Mutations in a minibinder designed against a bacterial DUF4286 family protein

The starting design was a helical minibinder of 93 residues that lay against its target, a bacterial DUF4286 family protein, mainly through its second and fourth helices. Binding was never measured, and all structures and outcomes described here are computed predictions.

Target sequence: MDLYHIWCNLEPGTSDVEFCAAVDAYLGALRAEGRIAGHRITRRKLGLGPRELGEFHVAIEVEDLAQLDRAFLEVSTRGGPIEALHRAVNQHARDLSFALYRDFPDAGRRRGGELF

Starting binder sequence: GEVSPEERERLIREARRKIRRARRELEDEELREFLARQEANLERIRRDEDPGRYAGLLRAVIRARSAVEVVNAILVGMAYVMAGNPADFERAQ

Folding the sequences together gives this model.
């Protein structure tokens, strides 16, 4: 399992609960179509953490990079019912940063010496 | 920045060269398959109605100095395209 992390800030004047609802609807539609395995939305607690990371954090769960690529293709086509949800998210997020993490330990590491 | 179709074609050619090199250098099969898919996706990028949507991603790939940096550049650029903010990616570079 891989986690694609996105941090962002909201444009001034954006409702935080409406933003989270839009992101949840967007990622929920992708999950329902099998494009991602899950998602989670969190917000910075007590102002703790590196200053370069945004106020909101979105974790997108995918089984592997192949599933992530399929999710990217869905977004890139810009067609169908997904486009309106994607636009709602895009209009409100700024200062994006991201990271990709994977499950660890993994099979190669538990067995030792197999791959680097 | 506005991107002409001619500049997009140049960026695609240079990015393809970088992706092919990274595919040969990486040992991890998942990363090699990922880059194979990204090389195939360049045709979709070429046909996008907005010549500039992927320009930041392509430039970051071209500037990459290692196979791992090529993978990172693609994943960063994908995040900005998925968020619908490719111009912000260009400014962040």
């Amino acid at each position: 399992m891989d986690l694609y992390h996105i941090w962002c800030n909201l444009e001034p004047g954006t409702s935080d609960v409406e933003f989270c609802a839009a992101v949840d609807a967007y990622l929920g539609a992708l999950r329902a179509e099998g494009r991602i395995a899950g998602h989670r939305i969190t917000r910075r607690k007590l102002g703790l953490g590196p200053r370069e990371l945004g106020e909101f954090h979105v974790a997108i769960e995918v089984e592997d990079l192949a599933q992530l690529d399929r999710a990217f293709l869905e977004v890139s086509t810009r067609g169908g019912p997904i486009e309106a949800l994607h636009r709602a998210v895009n209009q409100h997020a700024r200062d994006l940063s991201f990271a990709l993490y994977r499950d660890f330990p993994d099979a190669g590491r538990r067995r030792g010496g197999e791959l680097f | 920045g506005e991107v002409s179709p001619e500049e997009r074609e140049r960026l695609i050619r240079e990015a393809r060269r970088k992706i092919r090199r990274a595919r040969r250098e990486l040992e991890d099969e998942e990363l090699r398959e990922f880059l194979a898919r990204q090389e195939a996706n360049l045709e979709r990028i070429r046909r996008d109605e907005d010549p500039g949507r992927y320009a930041g991603l392509l430039r970051a790939v071209i500037r990459a100095r290692s196979a791992v940096e090529v993978v990172n550049a693609i994943l960063v650029g994908m995040a900005y395209v998925m968020a619908g903010n490719p111009a912000d990616f260009e400014r962040a570079q």

On binder helix 2, Glu30 and Phe34 covered target Leu65, Arg37 and Gln38 made polar contacts with target Asp69, and Arg44 rested on target Leu73. From helix 3, Arg53 and Tyr54 reached target Arg78 and Ser76, respectively. Helix 4 laid a largely hydrophobic stretch, Leu75 to Val81, against target Tyr4, Leu68, Phe72, Leu96 and Phe98. All mutations were in the binder, and each mutant was compared with the parent sequence, meaning the best design up to that point.

The mutant carrying V81F and A92R was predicted to bind better than the starting design. On helix 4, Phe81 kept the valine's contact with target Phe72 and added a backbone hydrogen bond to target His86, while binder Met82 gained contact with Phe72 and binder Tyr54 lost it. Arg92, on helix 5, only grazed target Leu96. Aromatic pairing may have helped, but the mutations were not tested separately. Both were carried forward.

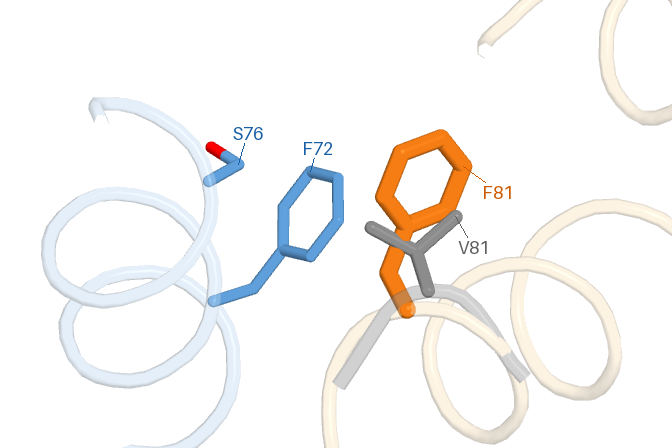
V81F beside target Phe72 and Ser76, with the old side chain in gray, the new one in orange and target residues in blue. Here and below, any dashes link polar atoms that lie close in one sampled model; the description keeps to bonds found in a majority of the models.

F81Y scored below the new parent sequence and was dropped. Tyrosine preserved the contacts with target Phe72 and His86, although binder Arg53 lost a hydrogen bond to the backbone of target Ser76. The added hydroxyl may have been awkward to accommodate, but the residue's own contacts did not explain the decline.

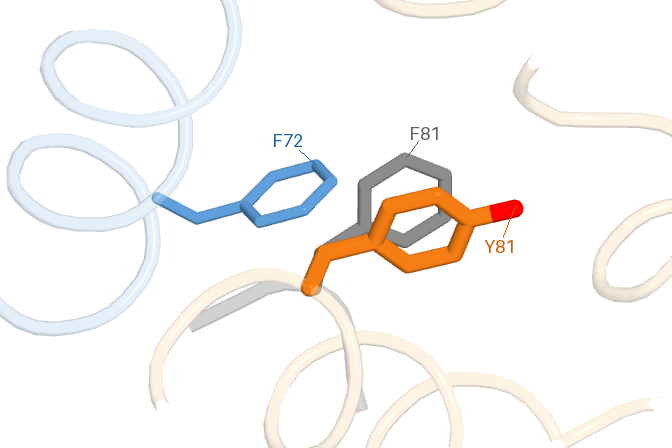
F81Y beside target Phe72.

Together, R37E and Y80N came out far behind in the prediction, and the binder could no longer be placed reliably. Arg37 had formed a salt bridge with target Asp69, which a glutamate would be expected to repel. Binder Tyr80 had covered target Leu96 and Phe98, a surface poorly suited to a small polar amide. Either mutation could have been responsible, and neither was kept.

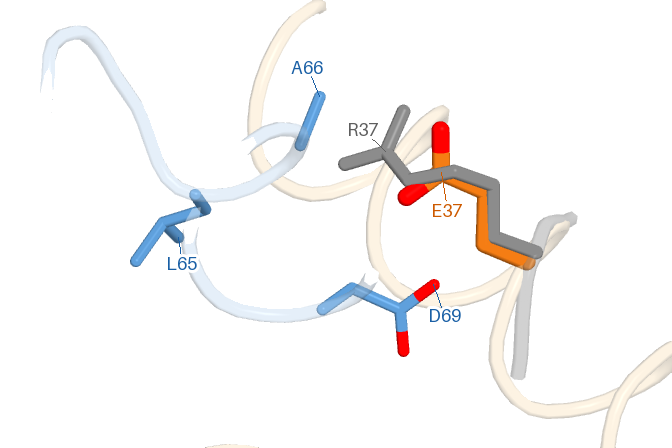
R37E with target Leu65, Ala66 and Asp69.

R44L with L75R was predicted to impair binding severely and was discarded. The mutant's position on the target was too uncertain for contacts to be assigned. In the parent sequence, Arg44 lay on target Leu73 and the Leu75 backbone was hydrogen bonded to target Tyr4. A long, charged side chain on the hydrophobic face of helix 4 was a plausible cause, although R44L could not be excluded.

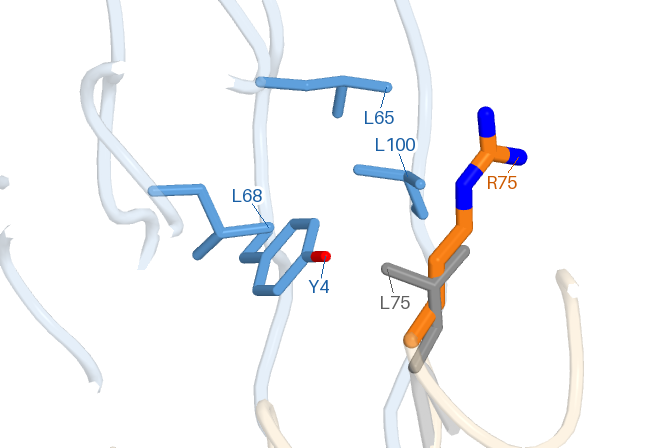
L75R with target Tyr4, Leu65, Leu68 and Leu100.

E49Y left the prediction essentially unchanged. Neither glutamate nor tyrosine at this loop position held a lasting contact with the target, and a new contact between binder Phe81 and target Ser76 brought no evident benefit. The parent sequence was retained.

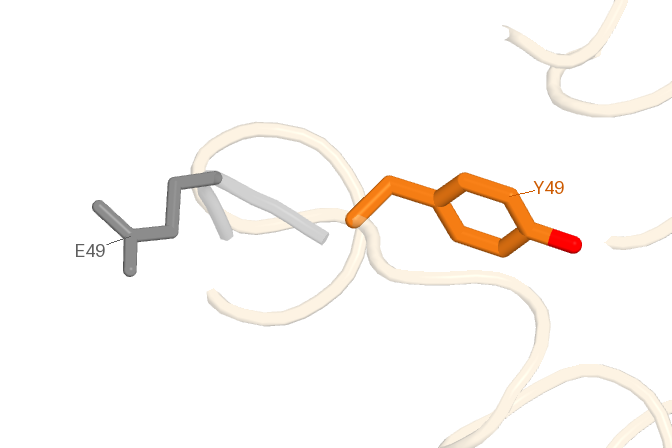
E49Y, with the old binder laid onto the new pose and no target residue near enough to draw.

The mutant combining Q38L and R53E was predicted to bind worse. Glu53 formed a salt bridge with target Arg78, replacing a pairing of like charges, but lacked the arginine's hydrogen bond to the target Ser76 backbone. Leu38 could not supply the hydrogen bond that glutamine had made to target Asp69. One or both losses apparently outweighed the improved charge match, and the pair was set aside.

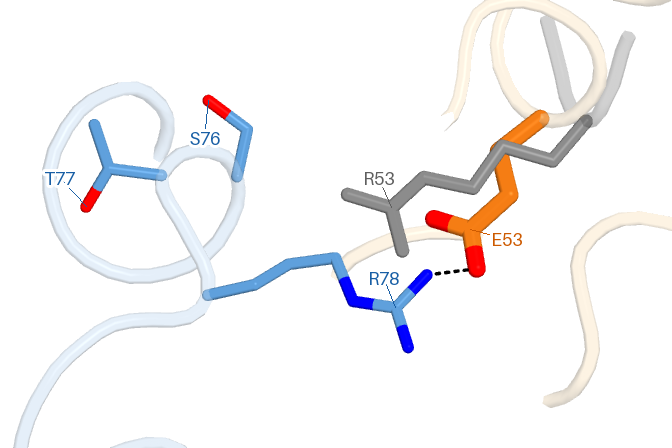
R53E with target Ser76, Thr77 and Arg78.

E30T and D48E jointly scored far below the parent sequence. Glu30 had rested against target Leu65, which the shorter, branched threonine hardly reached. In the loop after helix 2, Glu48 gained a salt bridge to target Arg78, where aspartate had merely brushed target Ser76. Poorer coverage of Leu65 may have contributed to the drop, and neither mutation was adopted.

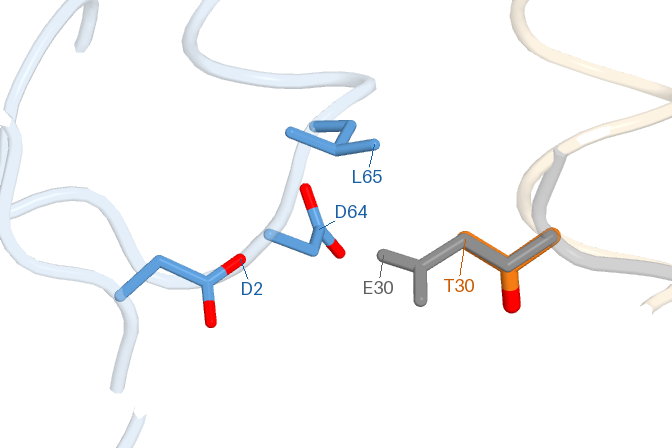
E30T with target Asp2, Asp64 and Leu65.

At the same positions, E30D with D48S came out behind in the prediction and was rejected. Neither new residue engaged the target consistently. Further along helix 2, Phe34 lost its contact with target Asp69 and Arg37 lost its salt bridge, although Asn41 gained a hydrogen bond to that residue. Because Asp30 kept the charge, the lost Leu65 contact suggested that side-chain length mattered.

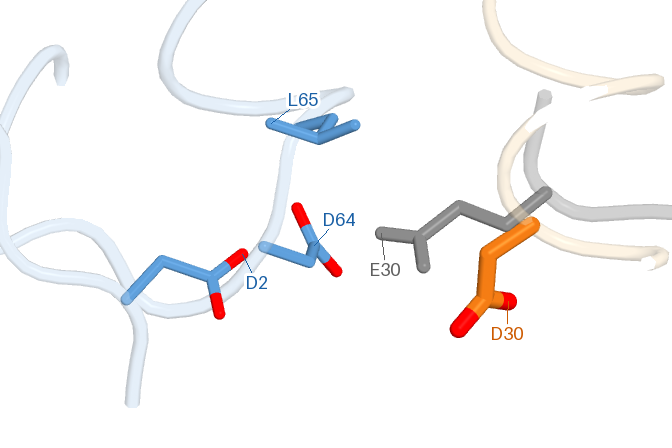
E30D with target Asp2, Asp64 and Leu65.

A83F was predicted to improve binding. Near the end of helix 4, alanine had touched only target Ile6. Phenylalanine kept that contact and extended to target Val23, Tyr26, Leu27, Val58, Ile60 and Val89, which lined a hydrophobic pocket between the target's helices and strands. The gain belonged to this single mutation and most likely came from filling that pocket. Phe83 entered the parent sequence.

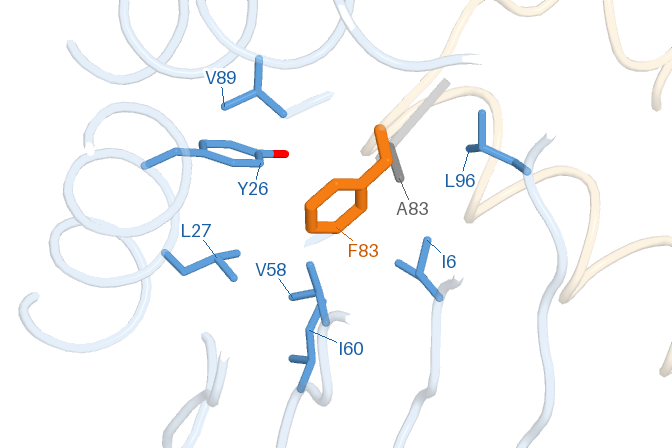
A83F with target Ile6, Tyr26, Leu27, Val58, Ile60, Val89 and Leu96.

The pairing of E30I and R92I was expected to hurt binding and was not retained. Ile30 made only marginal contact with target Leu65 and could not reproduce the glutamate's hydrogen bond to its backbone, while Ile92 gave up a faint contact with target Leu96. Hydrophobicity alone seemed insufficient at position 30, though the second mutation clouded that reading.

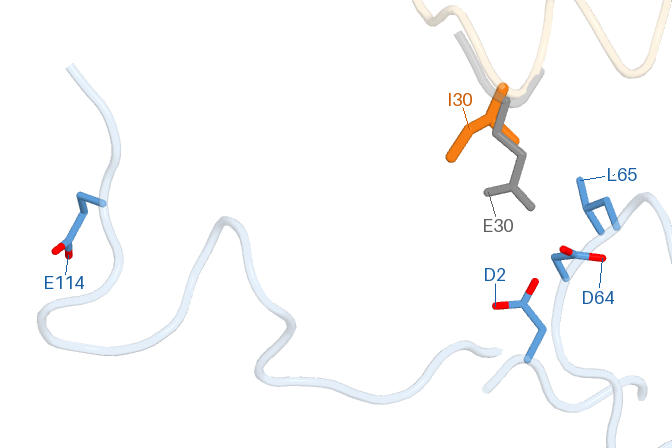
E30I with target Asp2, Asp64, Leu65 and Glu114.

On its own, E30S scored below the parent sequence. Serine lost both the packing and the hydrogen bond at target Leu65 and just skimmed target Phe116. The backbone hydrogen bond from binder Ala79 to target Tyr4 also disappeared. Glu30 therefore stayed, its reach and hydrogen bonding apparently worth the cost of sitting near negatively charged target Asp2.

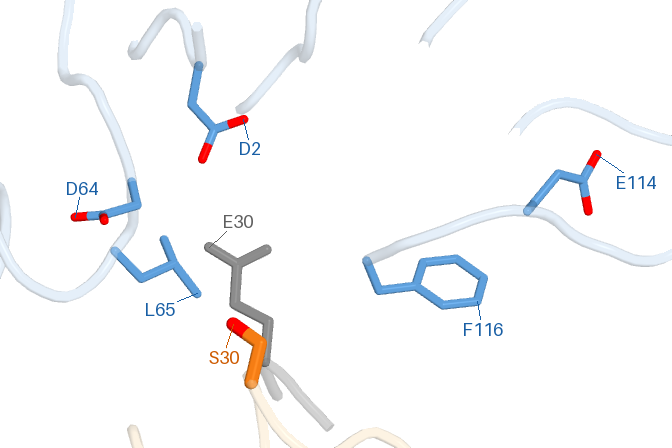
E30S with target Asp2, Asp64, Leu65, Glu114 and Phe116.

With D28W and A79L, the binder was predicted to bind worse, so both were left out. Trp28 gave a previously unengaged loop position a contact with target Arg102, and Leu79 pressed against target Tyr4 and Phe98. However, binder residues 75 and 79 both lost their backbone hydrogen bonds to Tyr4. The bulkier leucine may have obstructed a close approach that alanine allowed.

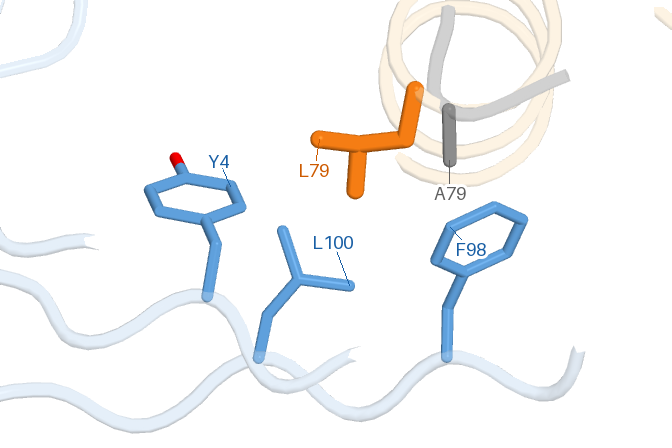
A79L with target Tyr4, Phe98 and Leu100.

R17E plus G77A scored about level with the parent sequence, which was kept. These positions, on helices 1 and 4, had no persistent target contact before or after mutation. A salt bridge appeared between binder Asp50 and target Arg78 without any clear advantage.

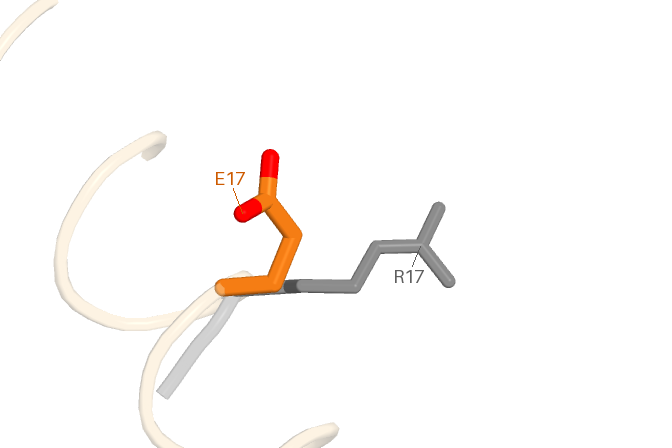
R17E, with no target residue near enough to draw.

Y54F combined with R92A made little difference to predicted binding and was not carried forward. Phe54 settled against target Ser76, which the tyrosine had by then touched only lightly, and Ala92 lost the arginine's slight contact with target Leu96. Unless the effects cancelled, neither the hydroxyl nor the arginine contributed much in this parent sequence.

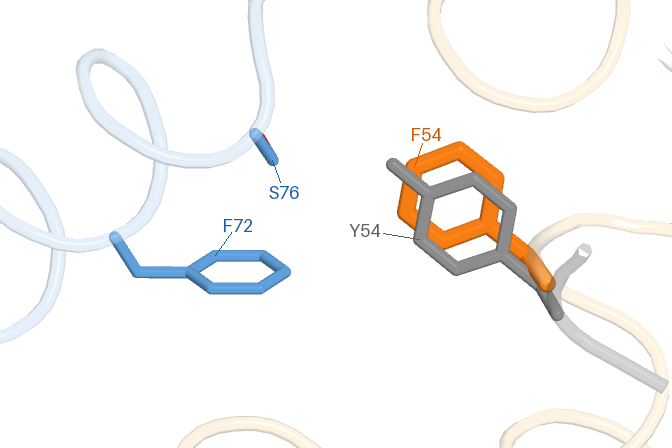
Y54F with target Phe72 and Ser76.

V71Y and F81T together were predicted to impair binding. Thr81 still contacted target Phe72 and His86 and added target Ser76, while Tyr71 lost the valine's glancing contact with target Phe116. Binder Leu31 and Leu75 gained contacts, but binder Arg53 lost its hydrogen bond to Ser76 and its packing against target Arg78. Threonine may have covered Phe72 less well than a phenyl ring, although its effect was not isolated. The parent sequence stood.

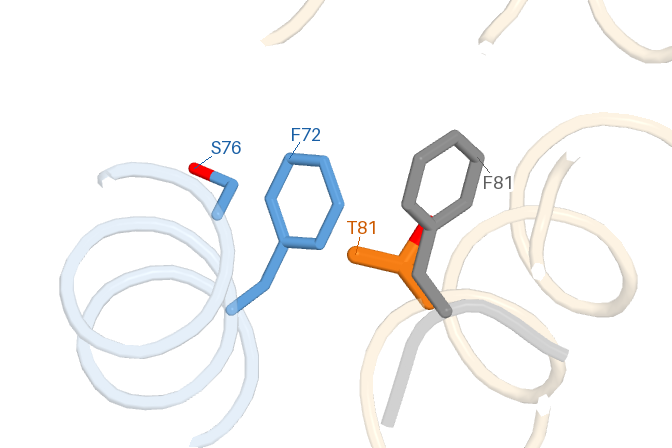
F81T with target Phe72 and Ser76.

The mutant bearing N72Q and V76E came out ahead in the prediction and became the parent sequence. On helix 4, Gln72 lay against target Phe98, whereas asparagine had only grazed target Phe116. Glu76 maintained the valine's contact with Phe98, and binder Arg53 lost its hydrogen bond to target Ser76. Long polar side chains can rest their methylene groups on a ring while leaving their tips in water, which may have suited this site.

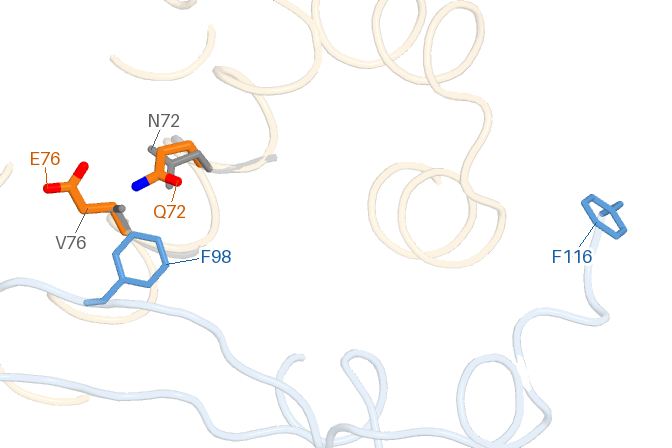
V76E and N72Q with target Phe98 and Phe116.

V68Q, together with the reversion Q72N, scored above that parent sequence, and both were kept. Position 68 on helix 4 had no stable target contact with either residue, and Asn72 retained only a light touch on target Phe98. Elsewhere, binder Asp50 gained a salt bridge to target Arg78, and binder Arg53 recovered its hydrogen bond to target Ser76. Contacts at the mutated positions did not account for the improvement.

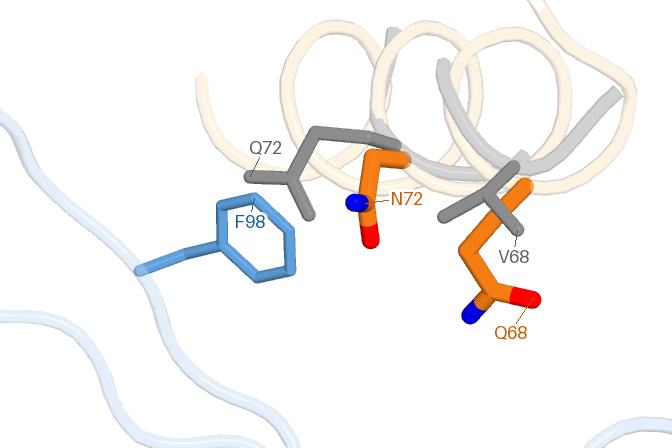
Q72N and V68Q with target Phe98.

This mutant was the best design overall. It differed from the start by V68Q, V76E, V81F, A83F and A92R, and was predicted to bind far better, with a confidently modelled interface.

Final binder sequence: GEVSPEERERLIREARRKIRRARRELEDEELREFLARQEANLERIRRDEDPGRYAGLLRAVIRARSAQEVVNAILEGMAYFMFGNPADFERRQ

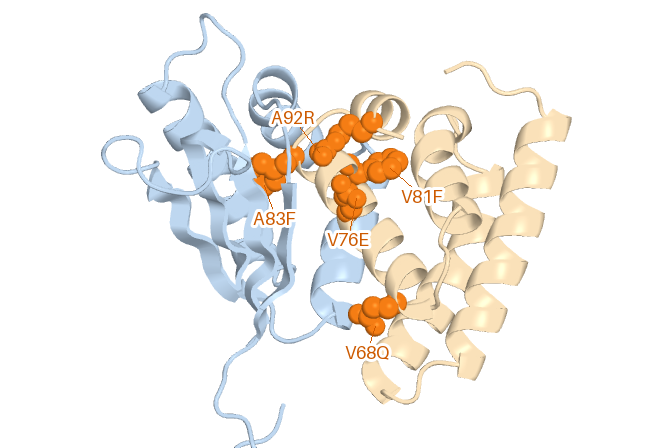
The final complex, with the target in pale blue, the binder in pale orange and side chains that differ from the start as orange spheres.

Against this target, the predictions favored a binder anchored by helix 4, with a large hydrophobic side chain, Phe83, in the pocket around target Ile6, Leu27 and Val58. Binder Met78, Phe81 and Met82 surrounded target Phe72, with phenylalanine preferred to tyrosine at 81. The favored designs also kept Leu75 and a small Ala79, whose backbones bonded to target Tyr4, and an aromatic Tyr80 on target Leu96, while accepting polar residues at binder positions 68 and 76.

On helix 2, the predictions favored glutamate at 30, long enough to cover target Leu65 and bond to its backbone, together with a positive Arg37 and a polar Gln38 facing target Asp69. They argued against shorter or branched residues at 30 and, on the weaker evidence of paired mutations, against negative charge at 37, positive charge at 75, bulk at 79 and small polar residues at 80 or 81. A new salt bridge to target Arg78 was no guarantee of better predicted binding, particularly when established contacts with target Leu65 or Asp69 were lost.